Engineer: The target is a DUF4307 domain-containing protein from Arthrobacter: MVATGVFSIFAGTPEVSSKDVGFSIDGPAVARVDYEVTKDPGATAQCAVQVLNQSYAIVGWTVVTIPPTNSQSVDGGTSSHSTTVRTESQGVSGGINACWILEES

The starting binder is a nanobody: QVQLQESGGGLVQAGGSLRLSCAASGYIKKDQTMAWYRQAPGKEREFVAAIISGGITFYADSVKGRFTISRDNAKNTVYLQMNSLKPEDTAVYYCAALYVDDDEDVRYWGQGTQVTVSS

A model of the two together, with the target as the first chain:
Amino acid sequence: MVATGVFSIFAGTPEVSSKDVGFSIDGPAVARVDYEVTKDPGATAQCAVQVLNQSYAIVGWTVVTIPPTNSQSVDGGTSSHSTTVRTESQGVSGGINACWILEES
Amino acid sequence: QVQLQESGGGLVQAGGSLRLSCAASGYIKKDQTMAWYRQAPGKEREFVAAIISGGITFYADSVKGRFTISRDNAKNTVYLQMNSLKPEDTAVYYCAALYVDDDEDVRYWGQGTQVTVSS
Repeated sequence: MVATGVFSIFAGTPEVSSKDVGFSIDGPAVARVDYEVTKDPGATAQCAVQVLNQSYAIVGWTVVTIPPTNSQSVDGGTSSHSTTVRTESQGVSGGINACWILEES
Repeated sequence: QVQLQESGGGLVQAGGSLRLSCAASGYIKKDQTMAWYRQAPGKEREFVAAIISGGITFYADSVKGRFTISRDNAKNTVYLQMNSLKPEDTAVYYCAALYVDDDEDVRYWGQGTQVTVSS
């Protein structure tokens, strides 16, 4: 009777994760978001990058591709990124909405 | 070079539903990232929903669970199904094509379609 324990052990490890490092509000229509992505170095990921206004509305949103890394920043599968996001109006903060692994056969 | 045409807006009572369409023409790549934004009178244009390659979707918190974005690649058309509409959803809704991984954050906009939700 050991099948139940195996089910519980493998939950909770994401295929990709991110960490917001910082952001810069560079003008009324532009922001920069700095973040780290942790994934298997050979995987390709995408991340949704967002910028919020004072009312928590998303005024900037874009998607970036995080390519496989064979020689750069492969210390534990973590790489550093900076993304410029065009905003429709003045932003006040920026960060990562979500990341996911891009599945390709 | 991309042209976007929204349709399906109108007047609806609170609690009602509407389905917006965005037909894309001109040069557009397969699985182009497409989004809906909206702008209420006197407010800033804000993100509503996006659909990217592989059919992955994202929603603003204010519409999550009520709105559904989808696409038909054969028709180069993106849809926004809006259910349980509220007066605060009143806005002009814009379709956008977002070019990711190009030289910068390039966006093409439709002309917009008015959605009015009355009590």

Where do they meet?

Analyst: On the target's strands and neighbouring loops. Binder Phe47, Ala50, Phe58 and Leu98 surround target Trp61, CDR2 covers target Trp100, and binder Arg45 and Arg107 form salt bridges with target Glu88. All complexes and outcomes here are computed, not measured. Numbering is sequential along each chain.

Engineer: What does Thr33Leu/Phe58Trp/Asp101Ser do?

Analyst: It ranks far below the start, with no reliable pose. Phe58 in CDR2 lies against target Ala48, Trp61 and Trp100, where tryptophan may be too bulky, though the edits can't be separated.

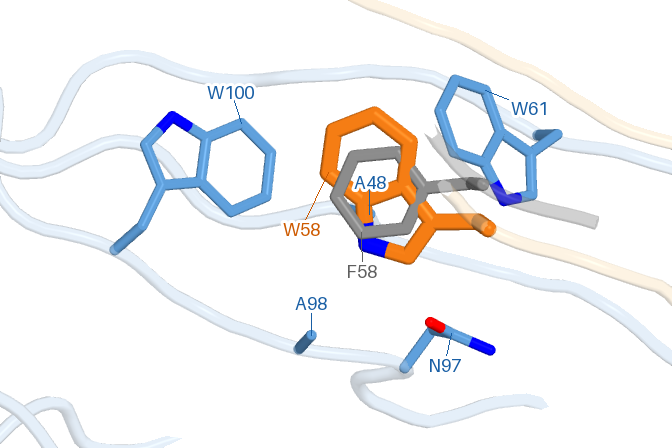
Phe58Trp near target Trp61 and Trp100, with the old side chain gray, the new orange and target residues blue. The close-ups each come from a single predicted structure, whose polar contacts are dashed; a bond that most other predictions lack is treated as absent in the text.

Engineer: And Asp101Ser/Asp105Thr/Arg107Ile, all in CDR3?

Analyst: A large predicted loss, with placement uncertain. Besides its salt bridge, Arg107 hydrogen-bonds to the target backbone at Trp61 and Arg86. Isoleucine's side chain can do neither job.

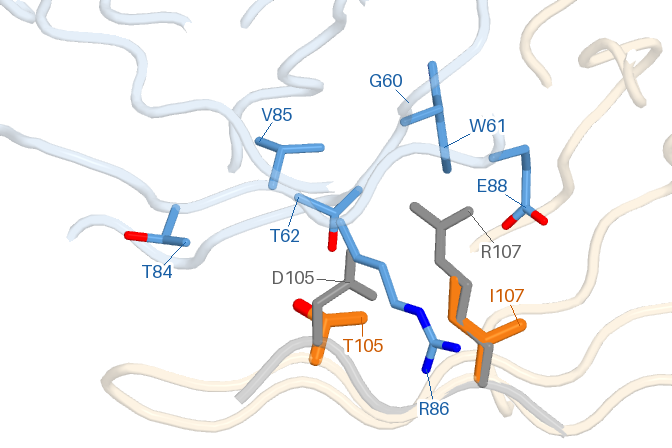
Asp105Thr/Arg107Ile on the earlier pose, near target Arg86 and Glu88.

Engineer: How about Thr33Arg/Phe58Tyr/Asp101Ser?

Analyst: This ranks far lower and has no dependable pose. Thr33 in CDR1 grazes target Trp61; a long arginine there, or a hydroxyl added to Phe58, could crowd the aromatic patch.

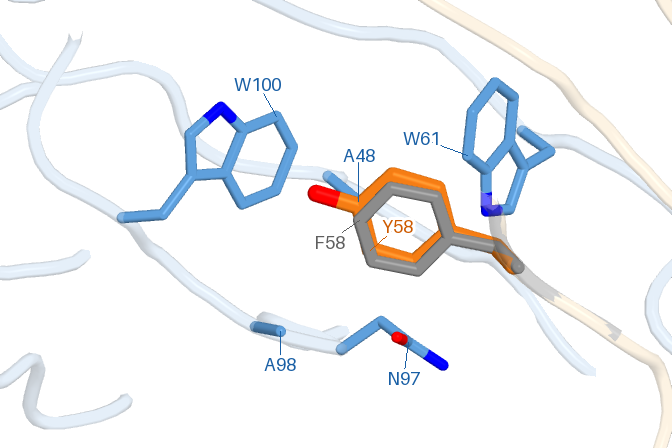
Phe58Tyr on the earlier pose, near target Ala48, Trp61 and Trp100.

Engineer: Phe58Ser/Leu98Thr/Asp105His?

Analyst: It is expected to reduce affinity sharply. The new contacts are uncertain, but two hydrophobic neighbours of target Trp61 become small and polar, probably leaving its ring poorly covered.

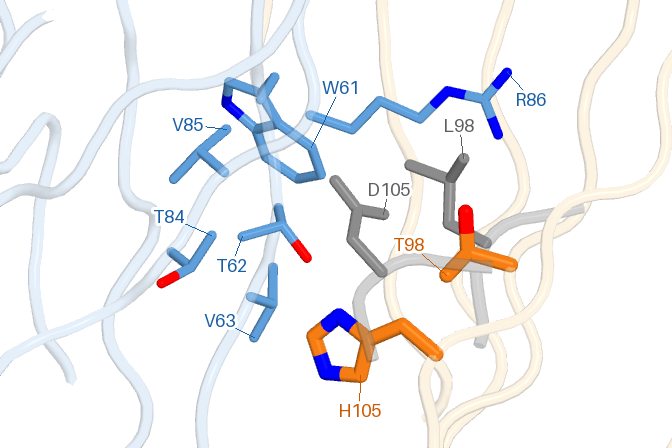
Leu98Thr/Asp105His on the earlier pose, near target Trp61 and Arg86.

Engineer: What about Phe58Leu/Leu98Ile?

Analyst: That ranks lower, so the start remains the running best. No clear pose emerges. Both positions stay hydrophobic, which suggests that shape also matters around target Trp61.

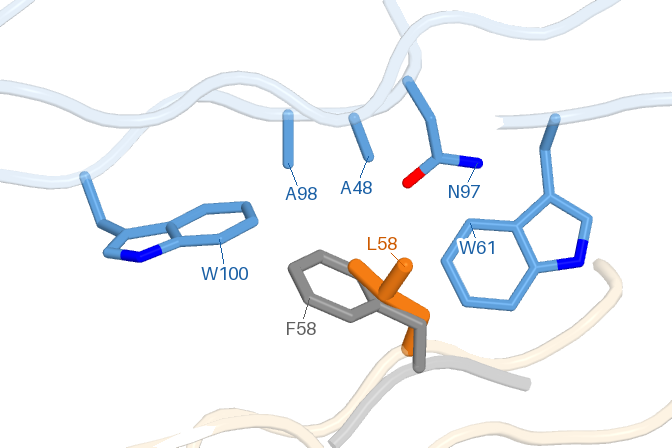
Phe58Leu beside target Ala48, Trp61 and Trp100.

Engineer: And Gly54Val/Asp103Gly?

Analyst: A predicted gain, making this the running best. Neither old residue had a steady contact. Now Val54 brushes target Trp100 and Leu102, and Gly103 forms a backbone hydrogen bond with target Thr84. Glycine's flexibility may help CDR3 lie along that strand. Binder Thr33, Val100 and Asp105 gain packing on target Val63, Val64 and Thr62 respectively, although framework hydrogen bonds to target Asn53 and Ile58 disappear.

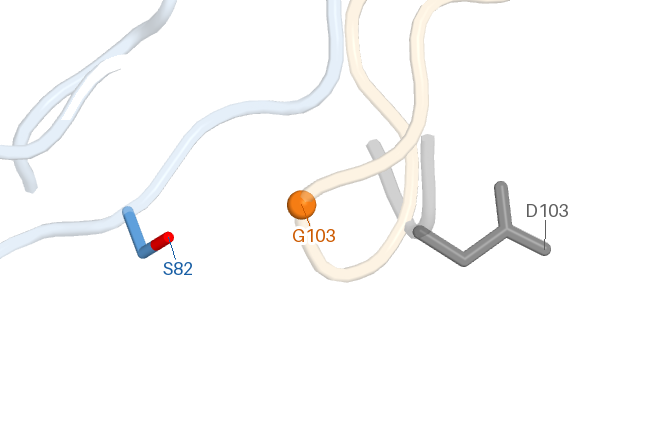
Asp103Gly near target Ser82, with the old binder laid onto the new pose.

Engineer: From there, Ile56Phe/Val100Thr/Asp105Leu?

Analyst: The modelled interaction gets much weaker, and the pose is unresolved. Leucine can't reproduce Asp105's side-chain hydrogen bond to the backbone of target Arg86, and phenylalanine may not fit where Ile56 meets target Trp100.

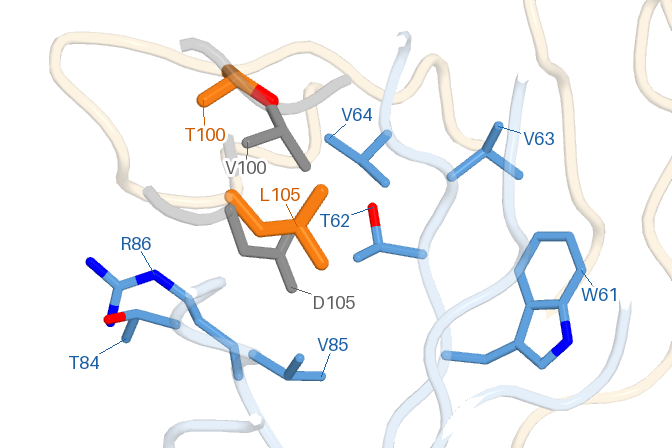
Val100Thr/Asp105Leu on the earlier pose, near target Thr62, Val64 and Arg86.

Engineer: What does Leu98Ile/Asp105Thr do?

Analyst: It ranks far lower, without a trustworthy pose. Leu98 rests on target Trp61, and Asp105 contacts target Thr62 and Thr84 through Arg86. Both replacements branch near the backbone, which may fit poorly in these surroundings.

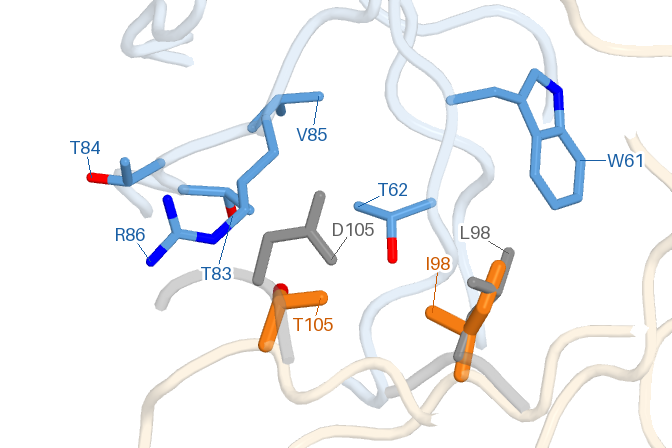
Leu98Ile/Asp105Thr on the earlier pose, near target Trp61 and Thr84.

Engineer: Asp31Tyr/Thr33Trp/Arg107Phe?

Analyst: The predicted effect is strongly negative, with no settled placement. Phenylalanine lacks the charge to pair with target Glu88, and tryptophan may overfill Thr33's space against target Trp61 and Val63.

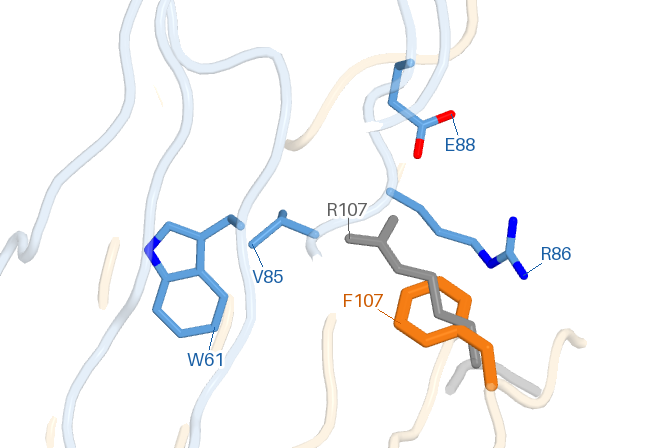
Arg107Phe on the earlier pose, near target Trp61, Arg86 and Glu88.

Engineer: And Thr33Ala/Leu98Ile/Asp105Thr?

Analyst: It ranks far higher and becomes the running best. Ala33 still touches target Trp61 and Val63, while Ile98 reaches target Thr62 as well as Trp61. Thr105 hydrogen-bonds to target Thr62 and the Thr84 backbone. The backbones of binder Asp31 and Val100 gain bonds to target Gln46 and Val63, though Arg107 loses its bond to target Trp61.

Only Thr33Ala separates this from Leu98Ile/Asp105Thr, so alanine makes the difference in this combination, perhaps by letting the loops settle closer. Its effect alone is unknown.

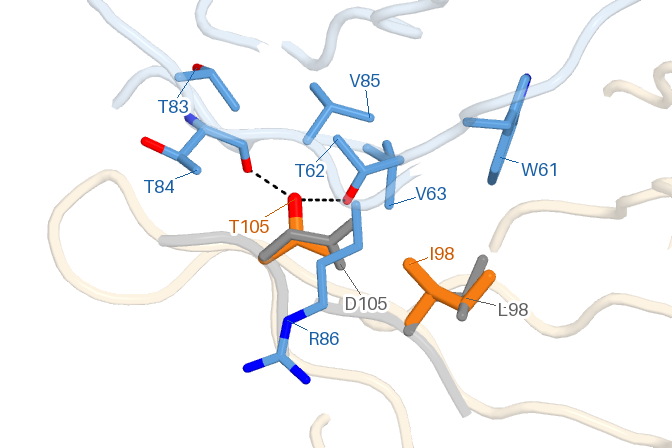
Leu98Ile/Asp105Thr beside target Trp61, Thr62 and Thr84.

Engineer: How does Asp31Ser/Phe58Val fare?

Analyst: A large predicted loss, with no convincing pose. Serine may not reach target Thr65, which Asp31 hydrogen-bonds to, and valine probably can't span the target tryptophans as Phe58 does.

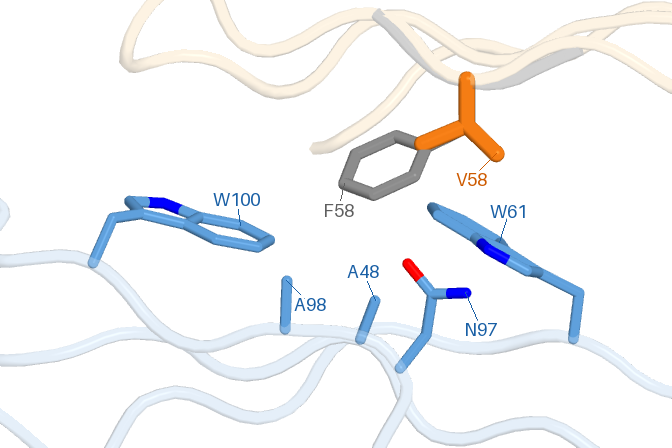
Phe58Val on the earlier pose, near target Trp61, Asn97 and Trp100.

Engineer: Gly103Glu/Glu104Thr?

Analyst: The ranking is about level, so the running best stays. Glu103 keeps the backbone bond to target Thr84, so that bond doesn't require glycine. Thr104 touches the same residue more lightly than Glu104 did, and binder Arg107 comes near the like-charged target Arg86.

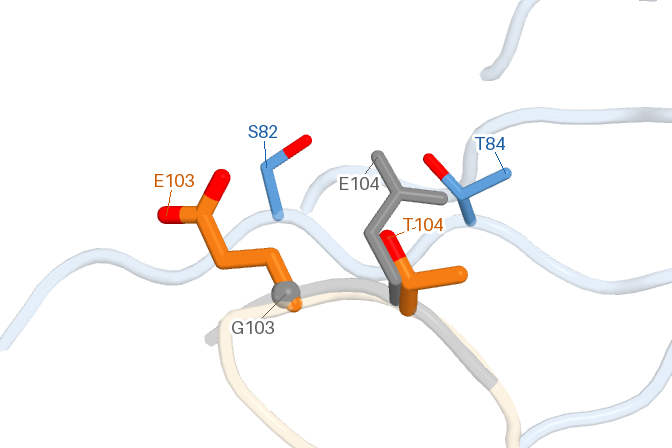
Gly103Glu/Glu104Thr near target Ser82 and Thr84.

Engineer: What about Ile98Glu/Tyr99Asn/Gly103Glu?

Analyst: The modelled interaction gets far weaker. Glu98 hydrogen-bonds to target Thr62 but gives up packing on Trp61, plausibly because a charge suits that surface poorly. Asn99 loses tyrosine's light contacts, and Glu103 only skims target Thr84. New backbone bonds form elsewhere, but binder Asp31 loses its hydrogen bonds.

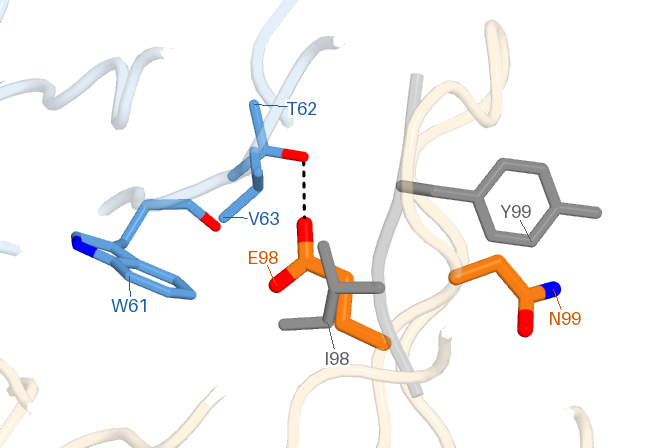
Ile98Glu/Tyr99Asn beside target Trp61, Thr62 and Val63.

Engineer: And Asp31His/Ser53Asp/Ile56Thr?

Analyst: It ranks far lower and can't be placed reliably. Histidine may disrupt the bond to target Thr65, Asp53 would bring charge near target Leu102, and Thr56 offers target Trp100 less hydrophobic surface. Any could contribute.

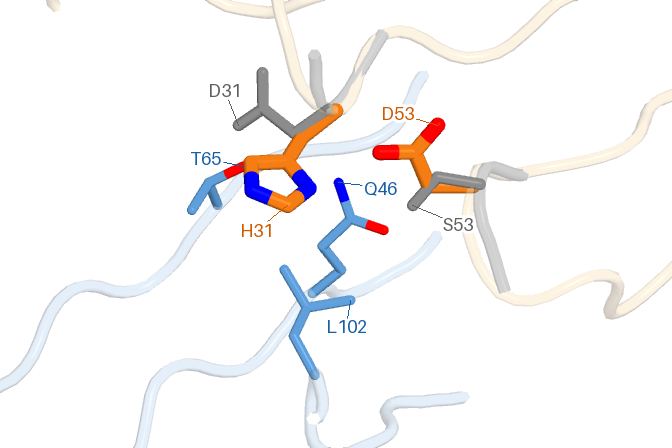
Asp31His/Ser53Asp near target Gln46, Thr65 and Leu102.

Engineer: Gly103Gln/Glu104Leu/Arg107Asn?

Analyst: This is expected to reduce affinity greatly. Asn107 loses the salt bridge to target Glu88 and the packing on Arg86. At target Thr84, Gln103 loses the backbone bond and Leu104 loses steady contact. Binder Asp31's bonds also vanish, suggesting a wider shift.

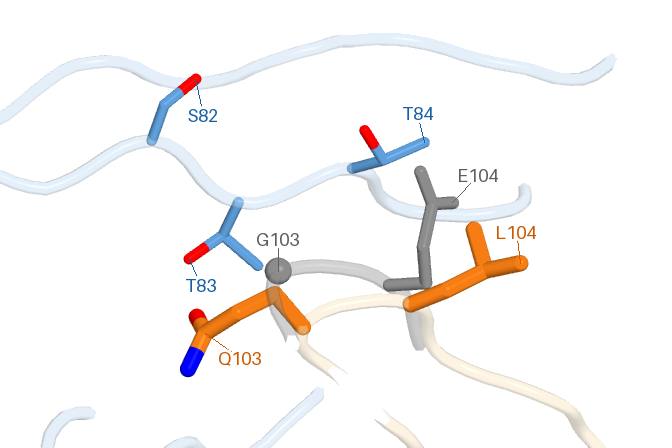
Gly103Gln/Glu104Leu near target Ser82, Thr83 and Thr84.

Engineer: How about Ile52Thr/Val100Ala/Val106Ile?

Analyst: The predicted effect is positive, and this variant becomes the running best. Thr52 retains packing on target Trp100. Ala100 keeps the backbone bond to target Val63 and contact with Val64, but no longer packs against Thr62 or Thr83. Binder position 106 has no steady contact either way, and Thr105 loses its hydrogen bond to target Thr62. These contacts don't explain the gain.

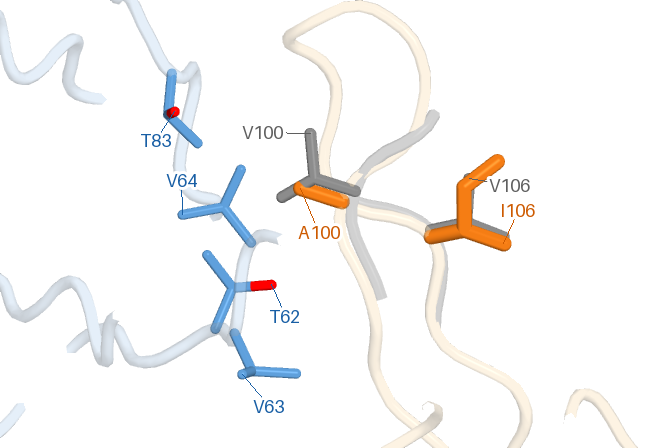
Val100Ala/Val106Ile with target Thr62, Val63, Val64 and Thr83.

Engineer: And Lys30Ser/Ala100Val/Arg107Asp?

Analyst: It ranks lower. Asp107 forfeits the salt bridge with target Glu88, and the restored Val100 packs against target Thr62 and Val64 but lacks the backbone bond to Val63. Either loss could matter. Binder position 30 makes no steady contact before or after.

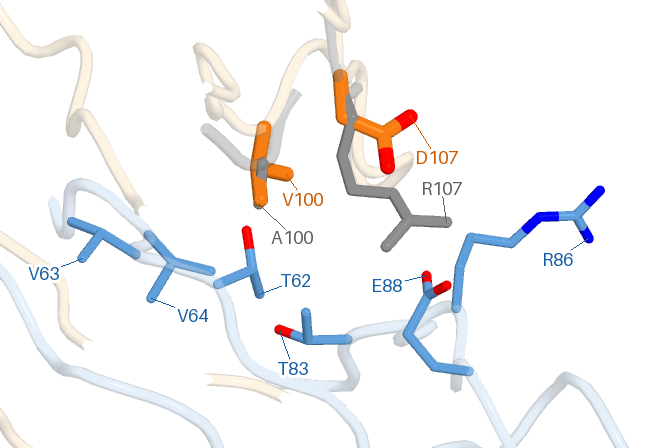
Ala100Val/Arg107Asp with target Val63, Val64 and Glu88.

Engineer: Which design is best overall?

Analyst: The one carrying Thr33Ala/Ile52Thr/Gly54Val/Leu98Ile/Val100Ala/Asp103Gly/Asp105Thr/Val106Ile. It ranks far above the start, with a confidently predicted interface: QVQLQESGGGLVQAGGSLRLSCAASGYIKKDQAMAWYRQAPGKEREFVAAITSVGITFYADSVKGRFTISRDNAKNTVYLQMNSLKPEDTAVYYCAAIYADDGETIRYWGQGTQVTVSS

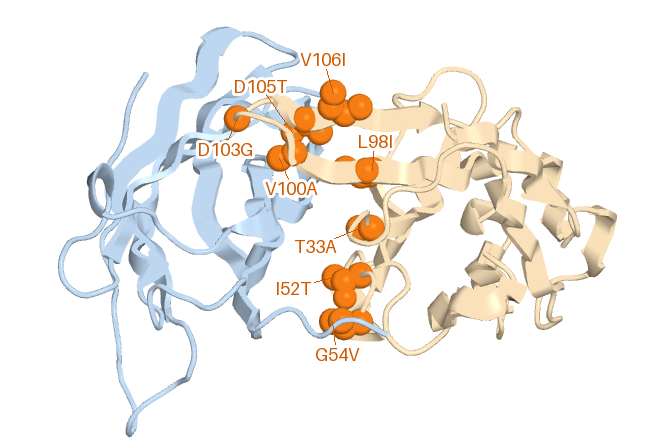
The final complex, with the target pale blue, the binder pale orange and changed side chains as orange spheres.

Engineer: What does this target want from a binder?

Analyst: The predictions favor hydrophobic cover for target Trp61 and Trp100, supplied by binder Phe47, Ala50, Ile56 and Phe58. They favor a small Ala33 together with Ile98 and Thr105, and a CDR3 whose backbone pairs with target Val63 through position 100 and with target Thr84 through positions 103 and 105. Polar contacts complete the site: binder Asp31 with target Gln46 and Thr65, binder Glu104 with target Arg86, and binder Arg45 and Arg107 with target Glu88.

They disfavor bulk at binder position 33, polarity at 98, and replacing Asp31, Ile56, Phe58 or Arg107. Those changes always come with other edits, so each warning is an inference.